# Side-chain replacements in a nanobody against lytic chitin monooxygenase

The target is lytic chitin monooxygenase from Enterococcus faecalis.

Target sequence: HGYVASPGSRAFFGSSAGGNLNTNVGRAQWEPQSIEAPKNTFITGKLASAGVSGFEPLDEQTATRWHKTNITTGPLDITWNLTAQHRTASWDYYITKNGWNPNQPLDIKNFDKIASIDGKQEVPNKVVKQTINIPTDRKGYHVIYAVWGIGDTVNAFYQAIDVNIQ

Starting nanobody, numbered sequentially along the chain: EVQLVESGGGVVQPGRSLRLSCAASGFTLDDFSMHWVRQAPGKGLEWIGNIGQLEDTAYNPSLKSLVTISRDDSTNTLYLQMNSLRAEDTAIYYCARIDDYDLESGDLFAGLDSWGKGTLVTVSS

Co-folded model of the target and the binder:
């Protein structure tokens, strides 16, 4: 179990620990760490919830619905807070393609994979800090999709991150 | 109409390799996460692995290195390559498409909405 705390995920911003920056987020209000589904669970229009019951409000997708964190291209520091640590297969990161439509359901085919970090079947610390590279050709509203793949189960944890790239 | 048809099963000797095919119609494979599952005689369903829309693969840890999942978008066909087959790999093999599911129910297989009829693989010493 875990969530991305920096830049804060869509789910995390729905919680009090995330400052209640996102409203009407269903279970993410209480448990942004609990978006767990089998690896590669990429259901169009359900990426943010990963199809997990009670997280459906996260799947609303418009240009204005969600709080966005301002970032720049190039190196971006990602911080995960893990409420339950697990053996880790990988950390995978995706970002929306240029020309994506922010007013249409999220579809993984409109993302590029930008990083894959080997977890080496190790149990990480409760706070995980990683650096990924945001492609220099991205500008404006984008979604970063962060996936924590578990090493000894079929599951992963899923986090959508709304950013405004300056 | 969504259809999935597995083929390539049969009787094989231990240590041999086998490639299973899954022909899909009624939808495009690269629009969905596609799964392989199997059921040995007298046992429950076992997840083998999947391939996502961007061709990322994930495998059951106990089967990793023994199996490879791929797809051919030009023929809308999913493949399962199995190597170093053992008697315990005797099972009916299914391909399946994921649609919706609820993980809080604890049933991974409830989220698989379209299944083939399966193809039998018998590994006989």
């Amino acid at each position: 179990h875990g969530y991305v705390a920096s830049p804060g995920s869509r789910a995390f911003f729905g919680s009090s620990a995330g400052g209640n920056l996102n409203t009407n987020v269903g279970r993410a209000q209480w448990e942004p760490q609990s978006i767990e589904a089998p690896k590669n669970t990429f259901i169009t229009g359900k990426l943010a919830s990963a199809g997990v019951s009670g997280f459906e409000p996260l799947d609303e997708q418009t240009a204005t619905r969600w709080h966005k964190t301002n970032i720049t291209t190039g190196p971006l520091d990602i911080t995960w807070n893990l409420t339950a640590q697990h053996r880790t297969a990988s950390w995978d990161y995706y970002i929306t393609k240029n020309g994506w439509n922010p007013n249409q359901p999220l579809d993984i085919k409109n993302f590029d994979k930008i990083a894959s970090i080997d977890g080496k079947q190790e149990v990480p610390n409760k706070v995980v800090k990683q650096t990924i590279n945001i492609p220099t050709d991205r500008k404006g509203y984008h979604v970063i999709y962060a996936v924590w793949g578990i090493g000894d189960t079929v599951n992963a944890f899923y986090q959508a991150i709304d950013v405004n790239i300056q | 109409e969504v259809q999935l048809v597995e083929s390539g099963g049969g009787v094989v000797q231990p240590g041999r390799s086998l490639r299973l095919s899954c022909a899909a119609s009624g939808f495009t494979l690269d629009d969905f996460s596609m799964h392989w599952v199997r059921q040995a005689p007298g046992k429950g369903l076992e997840w083998i692995g999947n391939i996502g829309q961007l061709e990322d693969t994930a495998y059951n840890p106990s089967l990793k290195s023994l199996v490879t999942i791929s797809r051919d978008d030009s023929t809308n066909t999913l493949y399962l390559q199995m190597n170093s087959l053992r008697a315990e790999d005797t099972a009916i093999y299914y391909c399946a498409r994921i649609d919706d599911y609820d993980l809080e129910s604890g049933d991974l297989f409830a989220g698989l909405d379209s299944w083939g009829k399966g193809t039998l693989v018998t590994v006989s010493s």

Every structure and outcome below is a computed prediction, and none has been confirmed by experiment.

## The CDR3 and CDR2 contact surfaces

Candidate 1 makes two CDR3 replacements, p.Asp100Glu and p.Leu103Tyr. The original aspartate forms a salt bridge with target Lys46, and the leucine rests on target Val52. The pair is predicted to be tolerated, without benefit, so the starting design stays. Glutamate keeps the bridge, while tyrosine keeps the Val52 contact and hydrogen-bonds to target Glu36. Both probably do much the same job as their predecessors.

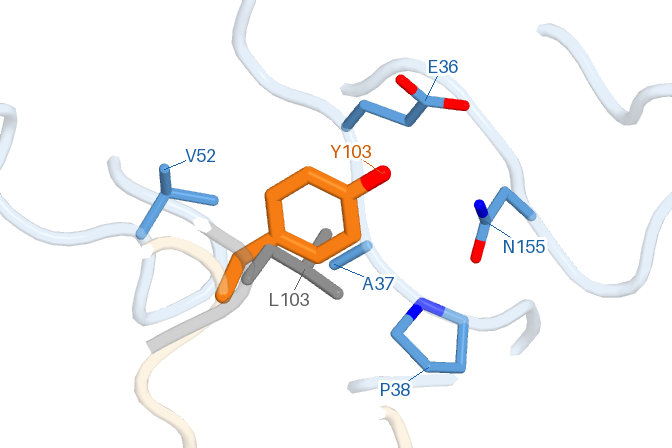
The replacement p.Leu103Tyr, with the old side chain gray, the new one orange and target residues, including Glu36 and Val52, blue. Only one of the repeated predictions is pictured each time, with dashes for its possible hydrogen bonds; the text goes by what most predictions agree on, which may be fewer bonds.

Candidate 2 combines p.Leu54Tyr in CDR2 with p.Leu103Trp. Binder Leu54 lies against target Tyr94 and Ile108, and binder Leu103 against target Val52. The combination is expected to reduce affinity greatly. The tyrosine bonds to the target backbone at Ile108 and Phe111, and the tryptophan reaches target Asn155, but binder Gln53 and Asp56 each lose a hydrogen bond. A bulky ring at position 54 may displace these neighbors.

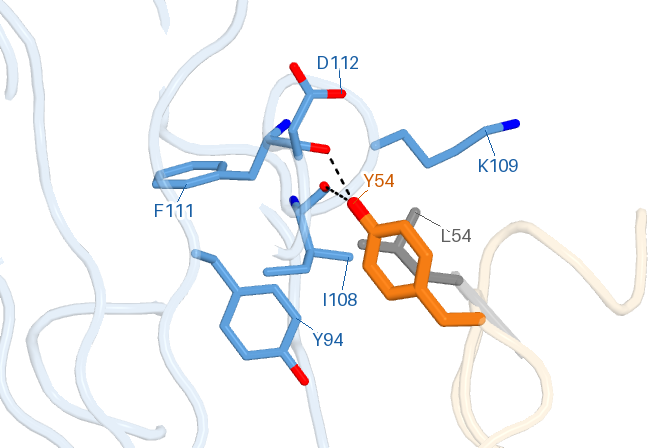
The replacement p.Leu54Tyr beside target Tyr94, Ile108 and Phe111.

Candidate 3 carries p.Leu103Ser and p.Glu104Tyr, removing the leucine on target Val52 and a glutamate with no steady partner. These are predicted to be harmless but are not kept. The serine hydrogen-bonds to target Gly51 and Ser53, while the tyrosine covers target Ala37, Pro38 and Val52. The ring may make up for the packing that leucine supplied.

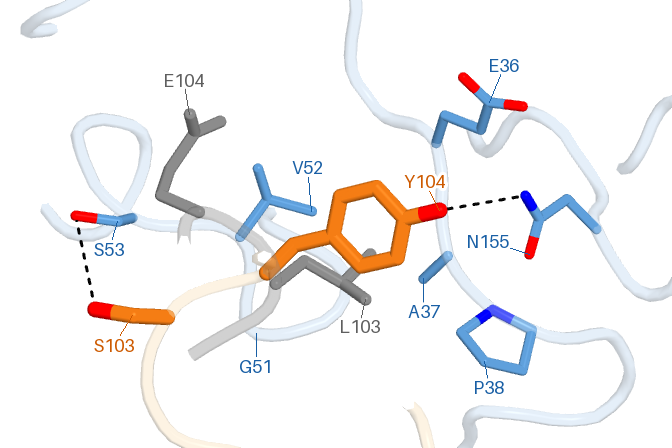
Overlaid binders show p.Leu103Ser and p.Glu104Tyr near target Pro38, Val52 and Ser53.

Candidate 4 introduces p.Gln53Leu and p.Asp100Pro. The CDR2 glutamine hydrogen-bonds to the backbone of target Phe42, and the aspartate pairs with target Lys46. The calculation strongly disfavors this variant. Leucine lies against target Phe42, Ile108 and Lys109, and proline against target Ile43 and Lys46. Nonpolar packing seems a poor substitute for at least one of the lost polar interactions.

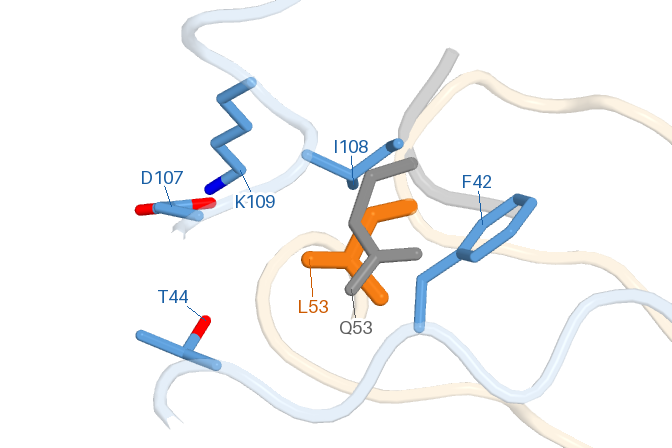
The replacement p.Gln53Leu among target Phe42, Ile108 and Lys109.

In candidate 5, p.Gly52Glu alters a CDR2 glycine that grazes target Asn40 and Phe42, and p.Tyr101Asp removes a CDR3 ring from target Ala37 and Pro38. Together they are predicted to destabilize the complex. Glutamate packs against the glycine's neighbors and the aspartate's backbone bonds to target Lys46, but binder Asp56 loses its bond to target Tyr94. A long, charged side chain may fit poorly at position 52.

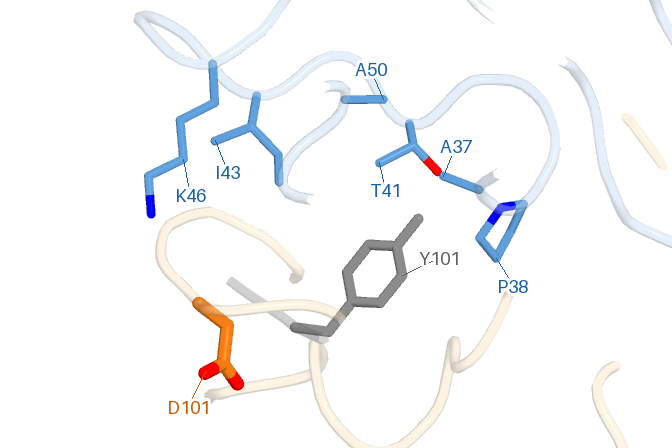
The replacement p.Tyr101Asp with target Ala37, Pro38 and Lys46.

Candidate 6 pairs p.Glu104Gly with p.Leu108Phe in CDR3. The glutamate has no lasting contact, whereas the leucine sits on target Pro38. The pair is predicted to be harmful, leaving the start as the best design so far. Phenylalanine touches both Pro38 and Val154 of the target, so the contacts do not explain the loss. Glycine might make the loop too flexible.

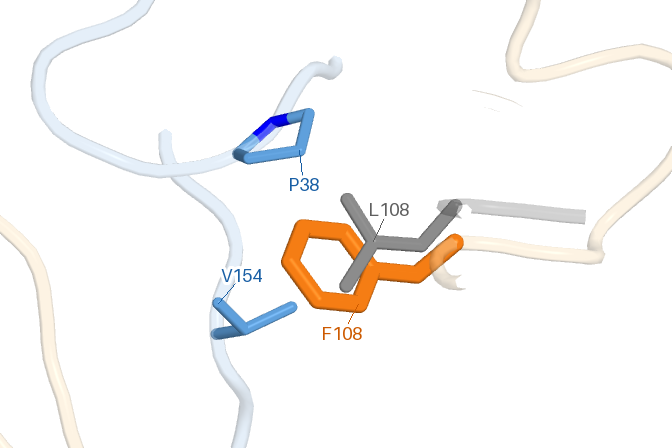
The replacement p.Leu108Phe next to target Pro38 and Val154.

Candidate 7 contains p.Ser33Ala in CDR1 and p.Asp102Tyr in CDR3. The serine bonds to the backbone of target Asn40, and the aspartate touches target Ser53. Predicted to be slightly advantageous, both replacements are carried forward. Alanine gives up the serine's bond, but tyrosine spreads over target Lys46, Gly51 and Glu56 and hydrogen-bonds to target Asp59. A neutral ring plausibly suits this partly acidic patch, although its effect is not isolated.

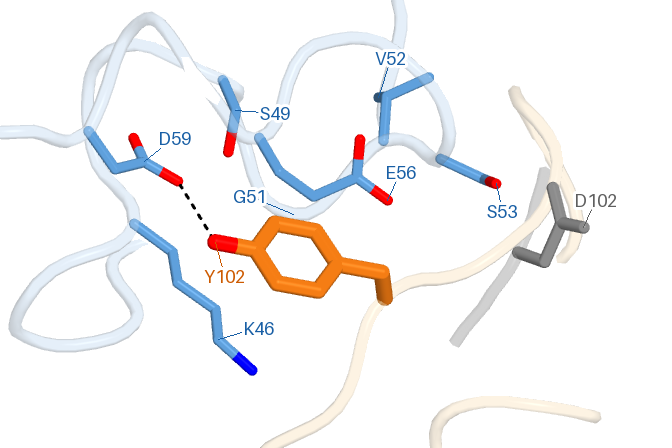
Overlaid binders show p.Asp102Tyr near target Lys46, Gly51, Glu56 and Asp59.

Candidate 8 adds p.Gly52Ser and p.Ile98Gln. The glycine only brushes target Asn40, while the CDR3 isoleucine now rests on target Ile43. This variant is expected to enhance affinity and becomes the best design so far. Serine packs against target Asn40 and Phe42, whereas glutamine hardly reaches Ile43. Serine may fill a small gap without glutamate's length or charge, though the glutamine could also contribute.

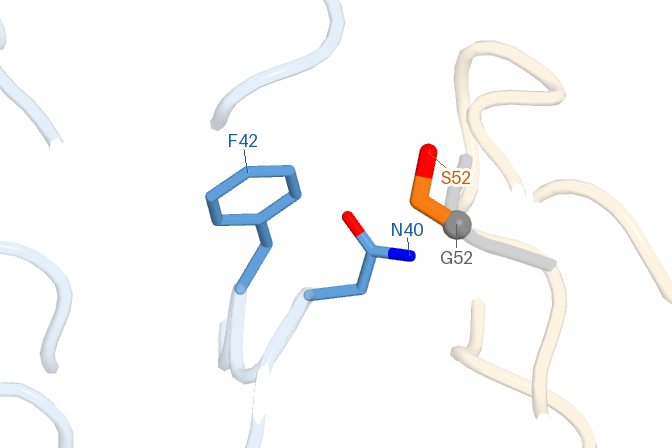
The replacement p.Gly52Ser beside target Asn40 and Phe42.

## Around target Lys109 and Lys113

Candidate 9 makes p.Asp30Gln and p.Asp100Gln. Binder Asp30 in CDR1 forms a salt bridge with target Lys109, and binder Asp100 now bonds to target Lys46 through its backbone. The replacements are predicted to be tolerated and are not retained. Binder Gln30 loses the bridge, while binder Gln100 adds contacts with target Ile43 and Thr44. Either the bridge matters little or the changes offset each other.

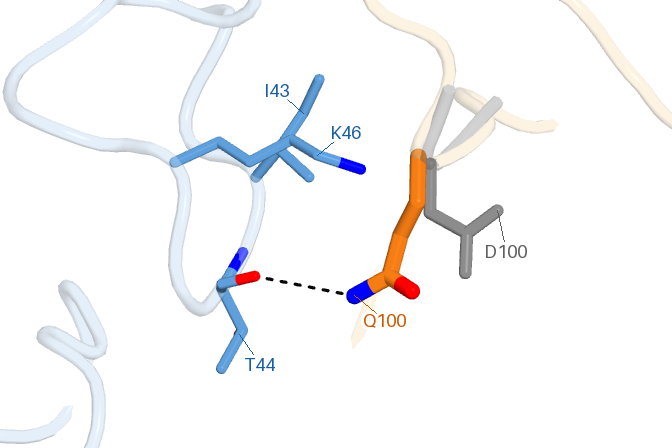
The replacement p.Asp100Gln with target Ile43, Thr44 and Lys46.

Candidate 10 joins p.Asp56Leu to p.Tyr102Lys. The CDR2 aspartate hydrogen-bonds to target Tyr94 and pairs with target Lys113, while the tyrosine spans target Lys46, Gly51, Glu56 and Asp59. The result is predicted to be severely damaging. Leucine still touches Tyr94 but can make neither polar interaction, and lysine only skims target Gly51. Losing the carboxylate is a likely cause, although both sites give up contacts.

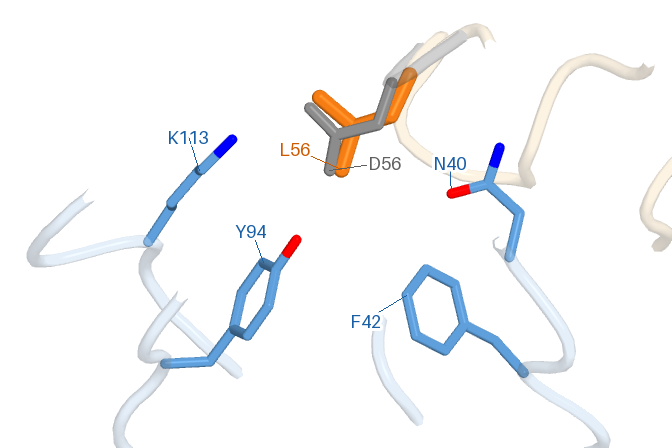
The replacement p.Asp56Leu among target Asn40, Tyr94 and Lys113.

In candidate 11, p.Asp30Leu removes a charged partner of target Lys109, and p.Thr57His changes a CDR2 residue in faint contact with target Asn40. The calculation neither favors nor disfavors the pair, which is set aside. Both new side chains make only glancing contact. The bridge from position 30 again appears dispensable, perhaps because binder Asp31 pairs with the same lysine.

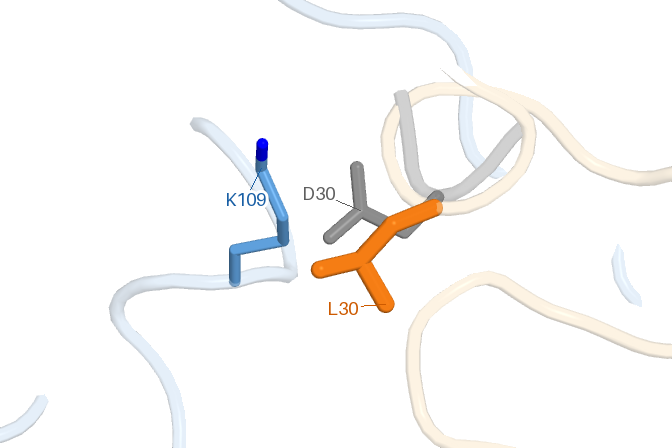
The replacement p.Asp30Leu near target Lys109.

Candidate 12 changes adjacent residues through p.Ser52Phe and p.Gln53Leu. The serine sits against target Asn40 and Phe42, and the glutamine bonds to the backbone of that phenylalanine. These replacements are predicted to destabilize the complex greatly. The nanobody cannot be placed reliably, so no new contacts can be assigned. Crowding at position 52 and loss of the glutamine's bond are possible causes.

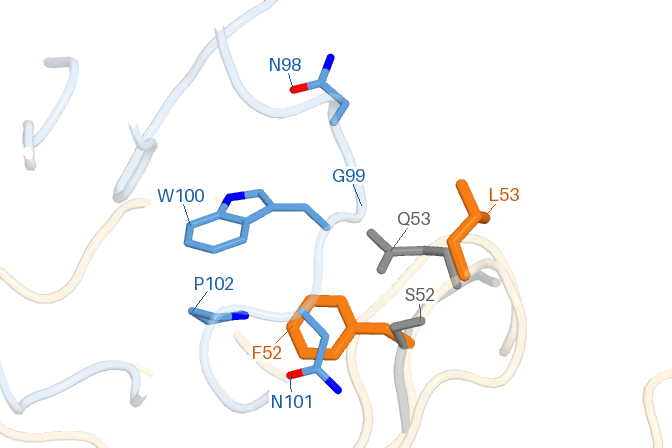
Overlaid binders show p.Ser52Phe and p.Gln53Leu, with target Asn98, Trp100 and Pro102 drawn.

Candidate 13 carries p.Asp56Lys and p.Ala58Asp in CDR2. The original aspartate engages target Tyr94 and Lys113, and the alanine touches target Lys39. The variant is expected to reduce affinity sharply. Binder Asp58 gains a salt bridge with Lys39, but binder Lys56 engages target Asn40 and loses both the Tyr94 and Lys113 links. As with leucine, the likely problem is the missing negative charge at position 56.

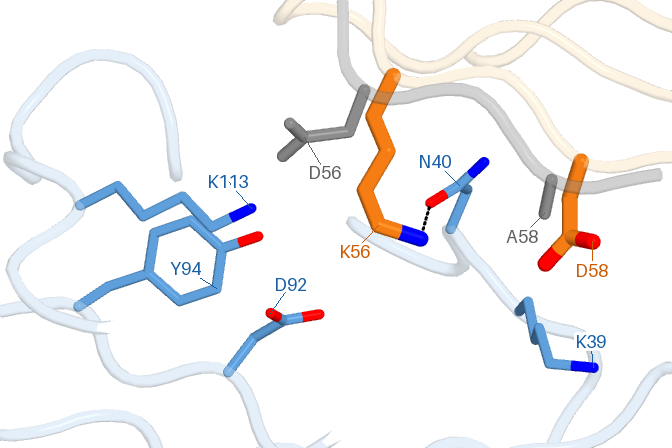
The replacements p.Asp56Lys and p.Ala58Asp with target Lys39, Asn40, Tyr94 and Lys113.

## Along the target from Phe42 to Asp59

Candidate 14 combines p.Asp100Gln with p.Tyr102Asp. The old aspartate's backbone bonds to target Lys46, and the tyrosine reaches across target Gly51 and Glu56 to Asp59. The combination is predicted to be harmless and is not adopted. Binder Asp102 makes little contact, but the glutamine bonds to the target backbone at Thr41, Phe42 and Thr44. These bonds may compensate for the missing ring.

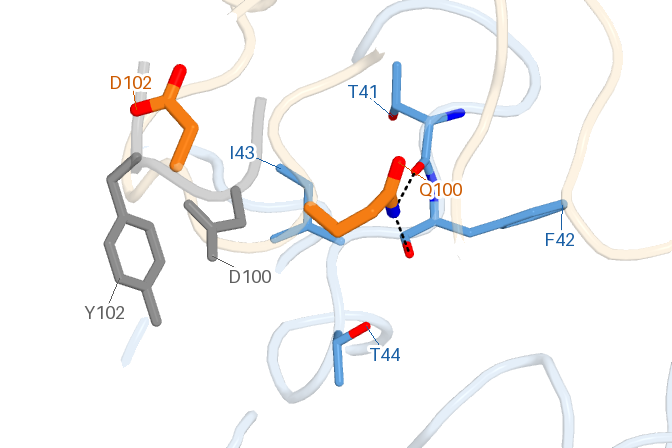
Overlaid binders show p.Asp100Gln and p.Tyr102Asp with target Thr41, Phe42, Ile43 and Thr44.

Candidate 15 shifts the ring along CDR3 with p.Tyr102Asp and p.Leu103Tyr. Binder Tyr102 covers target Lys46 and Glu56, and binder Leu103 makes backbone bonds with target Gly51 and Ser53. The shift is predicted to be tolerated, leaving the best design so far unchanged. Aspartate pairs with Lys46 but approaches the like charge of Glu56. The new tyrosine keeps the backbone bonds and lies against target Pro38, Thr41 and Gly51, possibly balancing the loss.

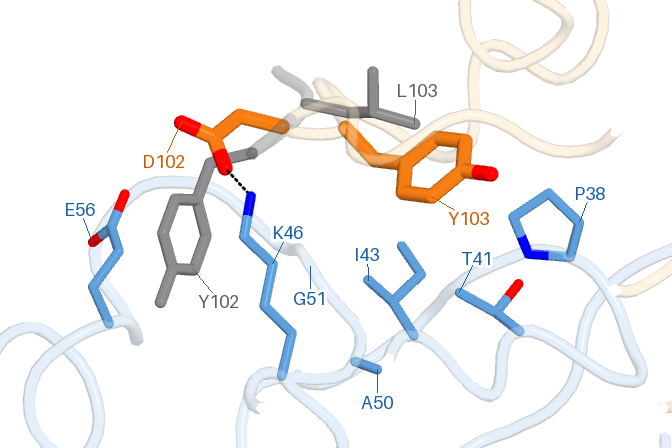
The replacements p.Tyr102Asp and p.Leu103Tyr among target Pro38, Lys46, Gly51 and Glu56.

Candidate 16 introduces p.Gln53Met and p.Asp100Val, at residues that hydrogen-bond to target Phe42 and Lys46, respectively. It is disfavored by the calculation. Valine preserves the backbone bond to Lys46, whereas methionine packs against target Phe42, Ile108 and Lys109 without a hydrogen bond. Together with the leucine variants, this suggests that position 53 needs a side-chain hydrogen-bond donor.

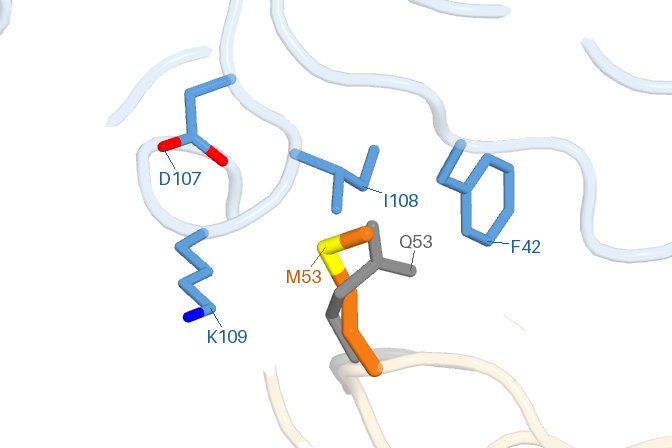
The replacement p.Gln53Met beside target Phe42, Ile108 and Lys109.

In candidate 17, p.Tyr102Asp takes the ring off target Lys46 and Glu56, and p.Leu108Pro replaces the leucine on target Pro38. The pair is predicted to be damaging. Aspartate lies near the negative Glu56, and proline scarcely reaches Pro38. Since the same aspartate is tolerated in candidates 14 and 15, the difference may lie in proline's reduced packing or constrained backbone.

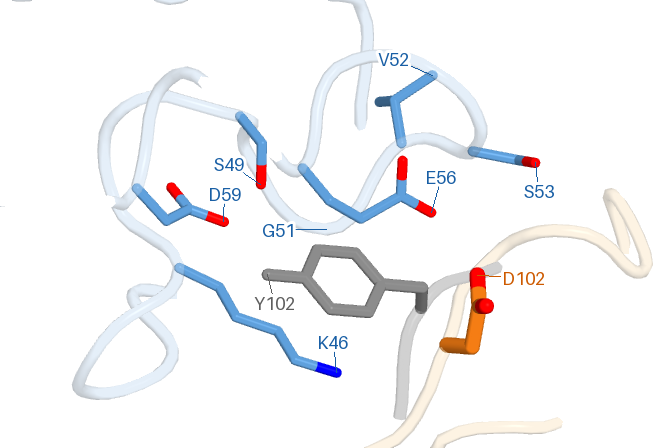
The replacement p.Tyr102Asp with target Lys46, Glu56 and Asp59.

Candidate 18 makes p.Asp100Gln and p.Tyr101Gly. The aspartate's backbone bonds to target Lys46, while the tyrosine now only grazes target Ile43, Lys46 and Gly51. The replacements are predicted to be helpful, and both are carried forward. Glutamine keeps the backbone bond and packs against Ile43, while glycine makes little contact. Because the earlier pairs containing this glutamine are neutral, removing an underused ring may help the loop settle, though the contacts do not establish this.

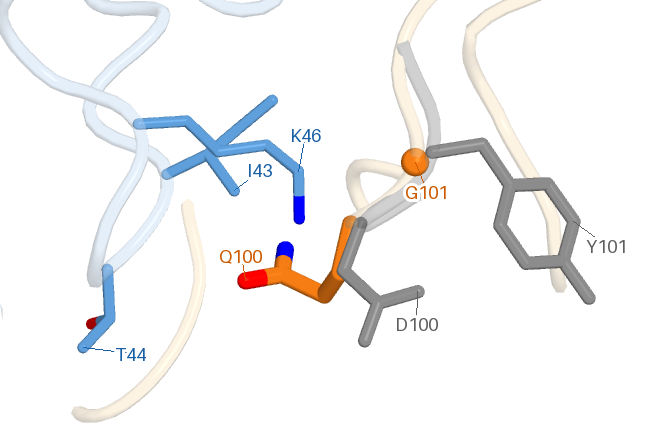
The replacements p.Asp100Gln and p.Tyr101Gly near target Ile43, Thr44 and Lys46.

Candidate 19 pairs p.Asp99Asn with p.Tyr102Asp in CDR3. Binder Asp99 lightly touches target Ile43, and the tyrosine contacts target Lys46, Gly51, Glu56 and Asp59. The pair is expected to reduce affinity and is dropped. Asparagine adds no contact, and the new aspartate bridges to Lys46 but lies close to Glu56. Binder Gln100 and Leu103 each lose a backbone bond, suggesting that this version of the loop compensates less well for the missing ring.

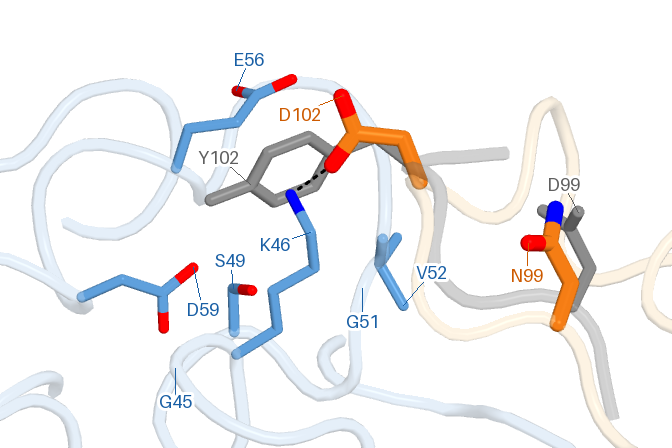
The replacements p.Asp99Asn and p.Tyr102Asp with target Lys46, Glu56 and Asp59.

## The interface as a whole

The best design overall is candidate 18, which carries p.Ser33Ala, p.Gly52Ser, p.Ile98Gln, p.Asp100Gln, p.Tyr101Gly and p.Asp102Tyr. The calculation strongly favors it over the start and models its interface with confidence.

Final sequence: EVQLVESGGGVVQPGRSLRLSCAASGFTLDDFAMHWVRQAPGKGLEWIGNISQLEDTAYNPSLKSLVTISRDDSTNTLYLQMNSLRAEDTAIYYCARQDQGYLESGDLFAGLDSWGKGTLVTVSS

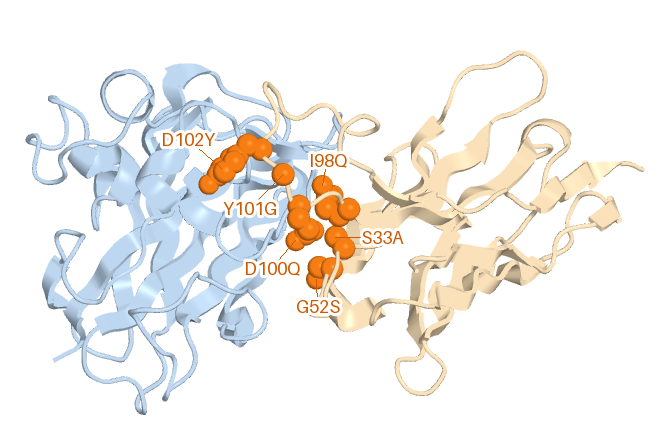
The whole final complex, with the target pale blue, the binder pale orange and side chains that differ from the start as orange spheres.

The predictions favor a closely fitted CDR2, although every replacement comes paired with another and individual roles remain inferences. The preferred pattern is a small serine at binder position 52, a glutamine at 53 to bond with the backbone of target Phe42, and a leucine at 54 against target Tyr94 and Ile108. An aspartate at 56 completes it by engaging target Tyr94 and Lys113. Candidates with large side chains at 52, nonpolar ones at 53, tyrosine at 54 or no carboxylate at 56 are all disfavored.

In CDR3, the predictions favor binder Gln100 together with Gly101, a tyrosine at 102 reaching target Asp59, and a leucine at 108 on target Pro38. Phenylalanine and proline at 108 are best avoided, and aspartate at 102 seems to match tyrosine only when neighboring residues compensate. Binder position 103, which bonds through its backbone, appears more permissive, as do positions 30 and 57. Variation is therefore predicted to be safest at those sites, with the polar contacts of CDR2 left intact.